# Side-chain substitutions in a minibinder against a Roseiflexus protein

The target was a Roseiflexus protein annotated as containing a ribosomal RNA adenine methylase transferase N-terminal domain. Its binding site combined strands, loops and helical residues, with several aromatic side chains.

Target sequence: MDAIDWESMWAPYDDETYQYVLAQVGADDVVVDIGAGDLRLARQLAQMVRRVYAVERNCDLVQRVLPLLEPYPNLVVINVDALVWQLPDDLTLAVLLMRHCTRDHFATYVKRLKQAGCRRLVTNARWKMGVEVIDLGHNRRYDPDRAGWYACHCGAIGFTAPEFASITAHSVNDIVDVVLCPDCILQAGIDYGEYRPCVA

Starting binder, 82 residues: SETKKIAEAFIKKLAKMLEAAIKNYGPKSEAVLKVKRFFQQLKNELEKKLEKTKDPEERKDIKELIKQAEQYIKYIDDIRSQ

Predicted complex (target, then binder):
Amino acid sequence: MDAIDWESMWAPYDDETYQYVLAQVGADDVVVDIGAGDLRLARQLAQMVRRVYAVERNCDLVQRVLPLLEPYPNLVVINVDALVWQLPDDLTLAVLLMRHCTRDHFATYVKRLKQAGCRRLVTNARWKMGVEVIDLGHNRRYDPDRAGWYACHCGAIGFTAPEFASITAHSVNDIVDVVLCPDCILQAGIDYGEYRPCVA
Amino acid sequence: SETKKIAEAFIKKLAKMLEAAIKNYGPKSEAVLKVKRFFQQLKNELEKKLEKTKDPEERKDIKELIKQAEQYIKYIDDIRSQ
């Protein structure tokens, strides 16, 4: 992280990013804003949705924003690490805007959101995708025989090309949202100590 | 040639992904390293195609595409070492 300091990790996003997120929500939504920061987005969400859970682990940020809550009775600030917090079971949509989310953390967020019954995730944390909406209920399995790009619910992005001849202009440009890609299968099953990838 | 057209589209896509990875995550990030691996994958597939290709003009095109992929791989190594 040689070009980024702690302040730039918490800096607000541009208006286009926030407007994209706000376009995805409606009055009946119950939203969790993971990594809510200074509540800039969460306060806007609170004007549009039924309830906002603003989750932020940085104590100093939370203390600075507590006075801002008074106008927003449907906005709750939770000072916790979202990776371990027991998510509410009434969530309809999650927001995860996090510049330096690791793939392991992304996969954990998705797993916990699915377990809580949350169906939609608006995020920039899946690399290369920019700000996108992920349908957490759509669980198309990775297909090793389909040439082209995939974006996995575990956070991995990859390109499958069994042979170059199978690559087309279509497969170069389309991205398929999947589960159980090679990276997430390896991550889930590897740590039993006996696996030896010593084949040349 | 069809190979040239497809490979050029793939290189263009990877270059845009590289630019986004550098901007959003920095040159030393895992994201940039992953783009390097995509260029290596493309290079490997082009090398396999070259082995099976006899037409001199097509071979010339494939060699130039391999060189382009190598140039991106070297560029990525350079920016990651700074």

The binder's first two helices lay against target residues including Trp127, Trp149, Phe159 and Phe164. All structures and outcomes here were computed, not measured.

## Mutant 1: positions 25 and 40

This mutant had histidine in place of Tyr25 and glutamate in place of Gln40. Tyr25, in helix 1, touched target Arg99 and Trp127 and hydrogen-bonded to the Asn124 backbone; Gln40, in helix 2, made no lasting contact.

The predicted binding call was a gain, and both substitutions were carried forward. His25 kept tyrosine's contacts and added a hydrogen bond to the target's Arg99 backbone. Glu40 stayed off the interface, making histidine the likelier contributor, although this pair could not establish that.

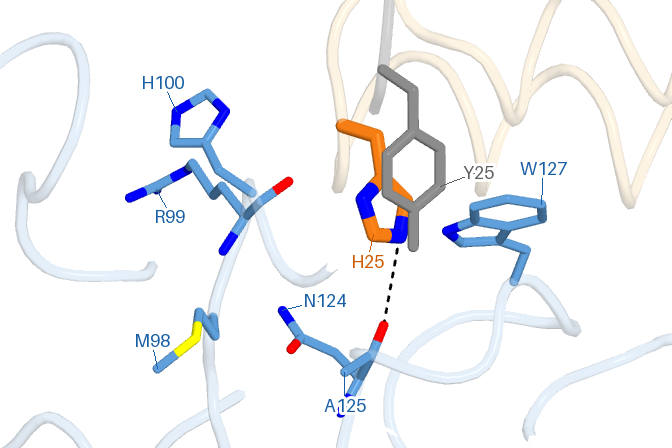
Histidine (orange) in place of Tyr25 (gray), with target Arg99, Asn124 and Trp127 (blue). In every panel, a dashed line is a polar contact in that particular model; the discussion ignores those that don't recur across predictions.

## Mutant 2: position 9

Helix 1 received leucine in place of Ala9, which grazed target Val172.

Predicted binding was on par with the running best, so alanine stayed. Leu9 reached target Ala169, but contacts elsewhere with Val172 and Trp127 disappeared, perhaps cancelling any benefit.

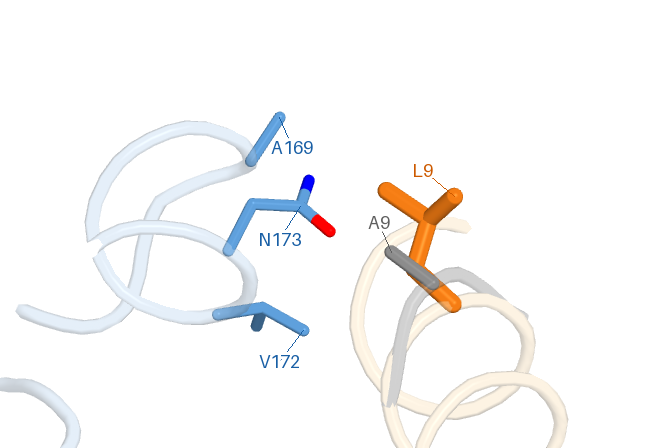
Leucine in place of Ala9, with target Ala169, Val172 and Asn173.

## Mutant 3: position 38

Helix 2 received tyrosine in place of Phe38, which rested against target Trp149, Ile157 and Gly158.

Through this substitution, modelled affinity held steady, and phenylalanine remained. Tyr38 touched target Trp149 and hydrogen-bonded to the Ile157 backbone, possibly just repaying the cost of taking its hydroxyl out of water.

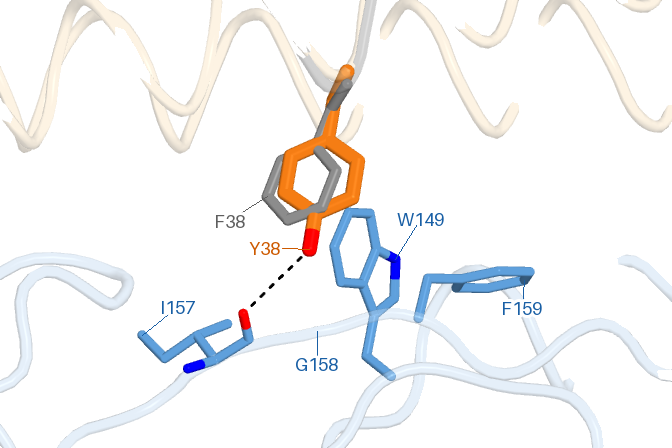
Tyrosine in place of Phe38, with target Trp149, Ile157 and Gly158.

## Mutant 4: positions 13, 16 and 24

Helix 1 received leucine in place of Lys13, arginine in place of Lys16 and threonine in place of Asn24. The lysines touched target Trp149 and Met129, respectively; Asn24 brushed target Arg99, Asn124 and Gly130.

In this mutant, predicted recognition was far poorer, and none of the substitutions was kept. No reliable bound arrangement emerged, so neither a particular contact nor a single substitution could be blamed.

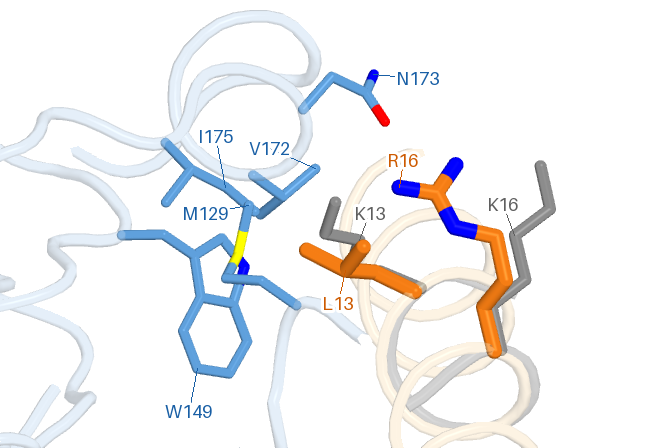
Leucine and arginine in place of Lys13 and Lys16, with target Met129, Trp149 and Asn173.

## Mutant 5: position 31

This mutant had leucine in place of Ala31, a helix 2 residue lying against target Trp127.

The computed binding call was a loss, and alanine stayed. The binder could not be placed with confidence; leucine may have been too bulky for the space beside the tryptophan.

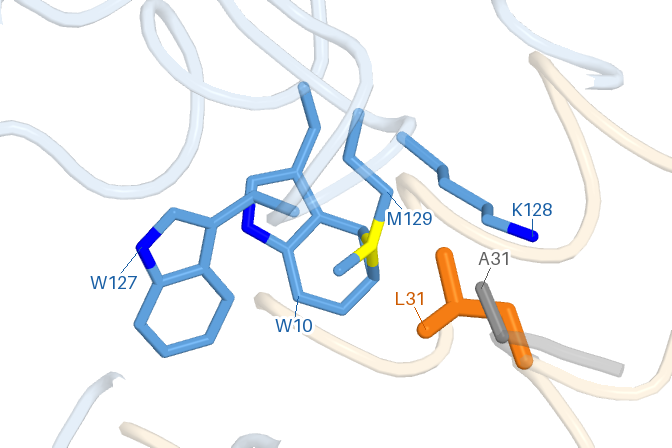
Leucine in place of Ala31, with target Trp127, Lys128 and Met129.

## Mutant 6: position 24

Helix 1 received glutamine in place of Asn24, which only skimmed target Arg99, Asn124 and Gly130.

The mutant was predicted to bind more tightly and became the running best. Gln24 hydrogen-bonded to target Thr17 and Asn124, made a backbone hydrogen bond with Arg99 and touched Gly130. Its extra methylene probably brought the amide within reach of polar partners.

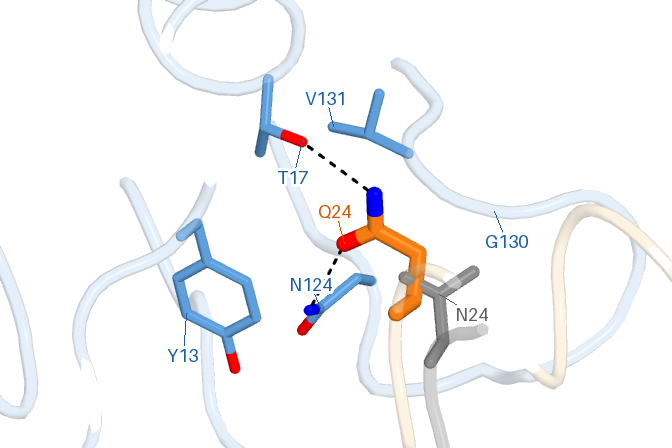
Glutamine in place of Asn24, with target Thr17, Asn124 and Gly130.

## Mutant 7: position 25

Tyrosine returned in place of His25, which touched target Asn124 and hydrogen-bonded to its backbone.

With this reversal, predicted affinity fell sharply, and histidine was retained. The binder shifted: Tyr25 lay against target Trp127 without the Asn124 bond, and binder Lys13 lost target Asn173 and Ile175. The smaller histidine ring apparently suited this polar patch better.

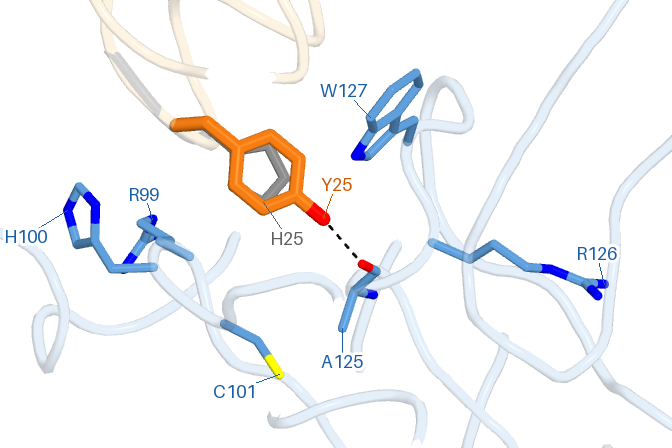
Tyrosine in place of His25, with target Arg99 and Trp127 and the old binder superimposed on the new pose.

## Mutant 8: positions 10 and 52

This mutant had leucine in place of Phe10 and histidine in place of Lys52. Phe10, in helix 1, contacted target Trp149, Phe159, Ile167 and Val172; Lys52, in helix 2, had no stable target partner.

Predicted recognition was intact but no better, and neither substitution was kept. Leu10 retained target Phe159 and Val172, while His52 remained off the interface. Leucine seemingly filled enough of this hydrophobic patch.

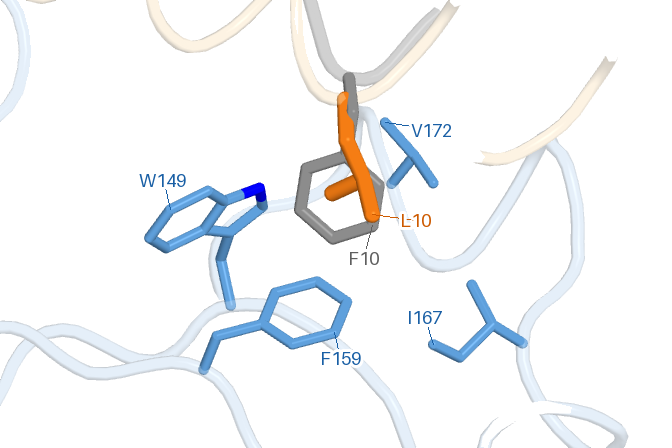
Leucine in place of Phe10, with target Trp149, Phe159, Ile167 and Val172.

## Mutant 9: position 17

Helix 1 received glutamate in place of Met17, which leaned on target Trp149.

The predicted binding call was a large loss, so methionine stayed. The binder moved, and Glu17 hydrogen-bonded to target Trp127 and touched Met129, leaving Trp149. Binder Lys13 also lost its bond to target Asn173. A carboxylate was probably costly to bury against this aromatic surface.

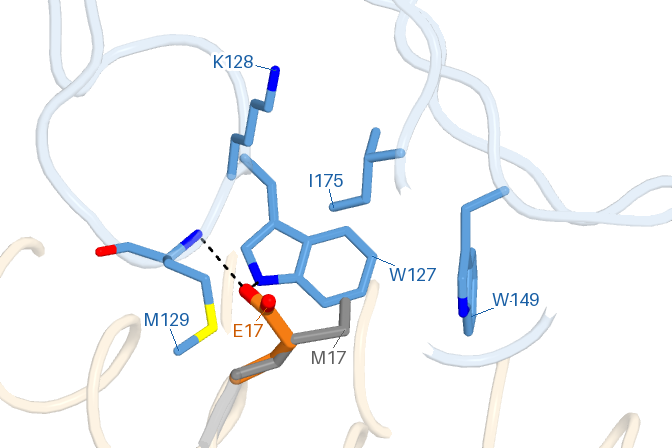
Glutamate in place of Met17, with target Trp127, Met129 and Trp149.

## Mutant 10: position 6

This mutant had glutamate in place of Ile6, a helix 1 residue touching target Ile167.

Binding was predicted to be far looser than for the running best, which stood. Glu6 still touched target Ile167 and also reached Thr168, suggesting that the penalty came from placing charge against a nonpolar side chain.

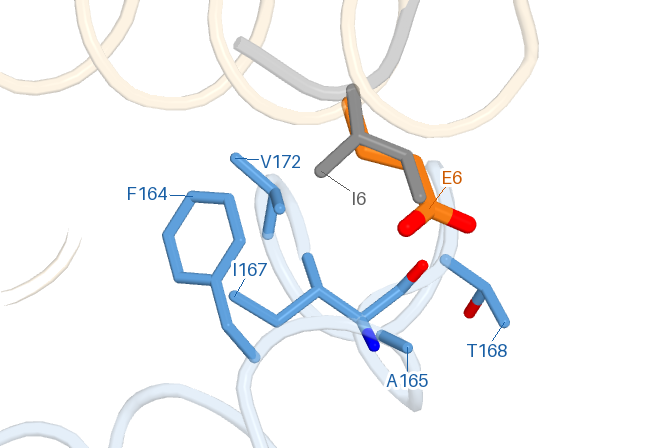
Glutamate in place of Ile6, with target Phe164, Ile167 and Thr168.

## Mutant 11: positions 9, 34 and 45

This mutant combined leucine in place of Ala9, tyrosine in place of Lys34 and leucine in place of Glu45. Ala9 touched target Val172. In helix 2, Lys34 touched target Trp127 and Glu45 made no persistent contact.

Through these substitutions, modelled affinity rose, and all three were carried forward. Leu9 met target Ala169 and Val172, Tyr34 kept target Trp127, and Leu45 reached target Glu163 and Phe164. Binder Thr3 and Ala7 also met Phe164, although Lys13 lost contacts. Broader hydrophobic burial plausibly helped, but credit could not be divided; Leu9 alone had earlier been neutral.

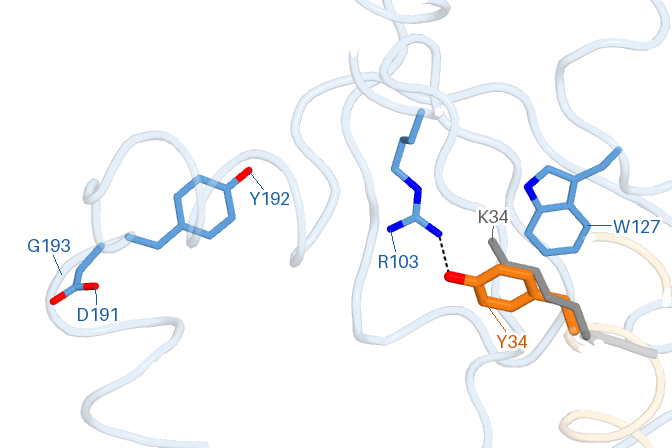
Tyrosine in place of Lys34, with target Arg103 and Trp127.

## Mutant 12: position 38

Helix 2 received valine in place of Phe38, which now contacted target Trp127, Trp149, Ile157 and Gly158.

Predicted recognition was better, making this mutant the running best. Val38 touched target Trp149 and Phe159, and binder Lys13 gained a hydrogen bond to target Asn173 while approaching the like-charged Lys128. Valine may have let the helices settle more favorably than either aromatic ring allowed.

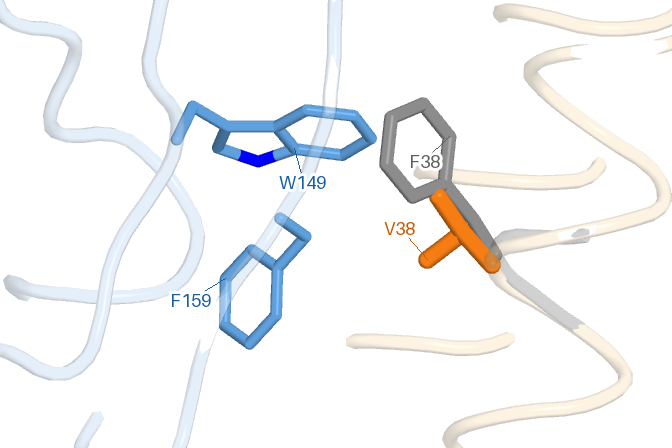
Valine in place of Phe38, with target Trp149 and Phe159 and the old binder superimposed on the new pose.

## Mutant 13: position 10

This mutant had isoleucine in place of Phe10, which still spanned target Trp149, Phe159, Ile167 and Val172.

The computed binding call was a loss, and phenylalanine remained. Ile10 kept target Ile167 and Val172 but lost the aromatic partners. Since leucine had been tolerated in an earlier background, isoleucine's branching near the backbone may have fitted poorly.

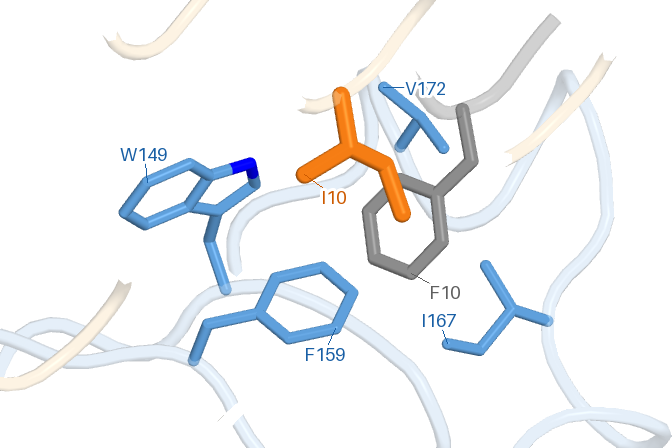
Isoleucine in place of Phe10, with target Trp149, Phe159, Ile167 and Val172.

## Mutant 14: positions 10 and 34

This mutant had methionine in place of Phe10 and histidine in place of Tyr34. Phe10 occupied the same hydrophobic patch, while Tyr34 touched target Trp127, Ala156 and Ile157.

Predicted binding was looser than for the running best, and both substitutions were dropped. Met10 lost target Ile167, and His34 retained only target Trp127. Reduced packing at either position could have been responsible.

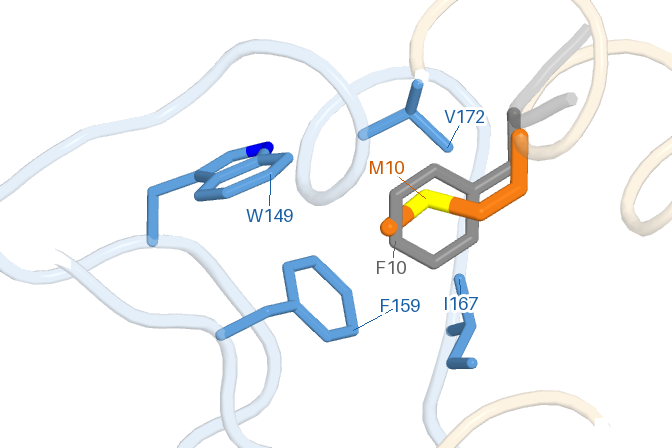
Methionine in place of Phe10, with target Trp149, Phe159, Ile167 and Val172.

## Mutant 15: position 35

Helix 2 received methionine in place of Val35, which adjoined target Trp127.

With this substitution, predicted affinity held steady, and valine stayed. Met35 touched the same tryptophan, its extra length apparently finding no new partner.

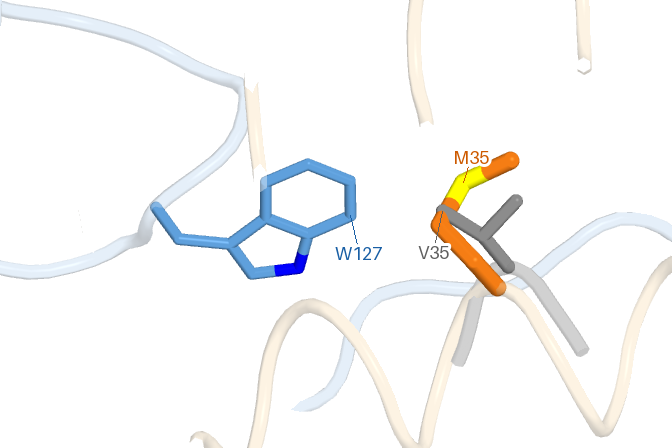
Methionine in place of Val35, with target Trp127.

## What the predictions favored

Mutant 12 was the overall best, with far better predicted binding than the start. It carried Leu9, Gln24, His25, Tyr34, Val38, Glu40 and Leu45.

Final sequence: SETKKIAELFIKKLAKMLEAAIKQHGPKSEAVLYVKRVFEQLKNLLEKKLEKTKDPEERKDIKELIKQAEQYIKYIDDIRSQ

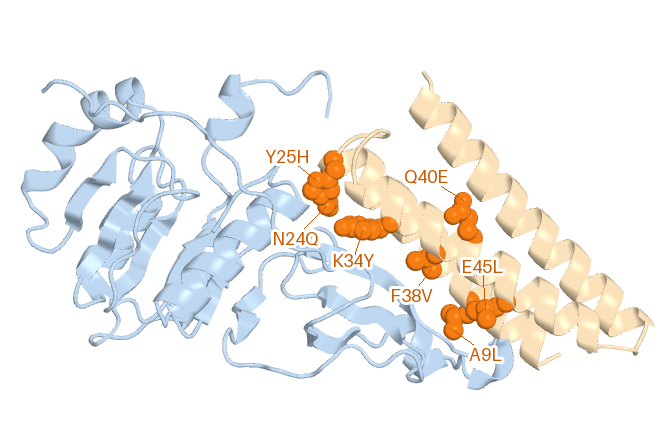
The final complex, with the target pale blue, the binder pale orange and side chains differing from the start as orange spheres.

The predictions favored a broad nonpolar face across both helices. Binder Ile6, Leu9 and Phe10 covered target Ile167, Ala169 and Val172, while binder Phe10, Leu14, Met17 and Val38 gathered around target Trp149. Binder Ala31, Tyr34 and Val35 bordered target Trp127, and leucines 42, 45 and 46 met target Phe164.

Preferred size depended on position: phenylalanine, or possibly leucine, at 10, but alanine at 31 and valine at 38. Polar glutamine and histidine were favored at 24 and 25, although their hydrogen bonds were not among the final model's contacts. The predictions argued against glutamate at 6 or 17, tyrosine at 25, leucine at 31 and isoleucine at 10.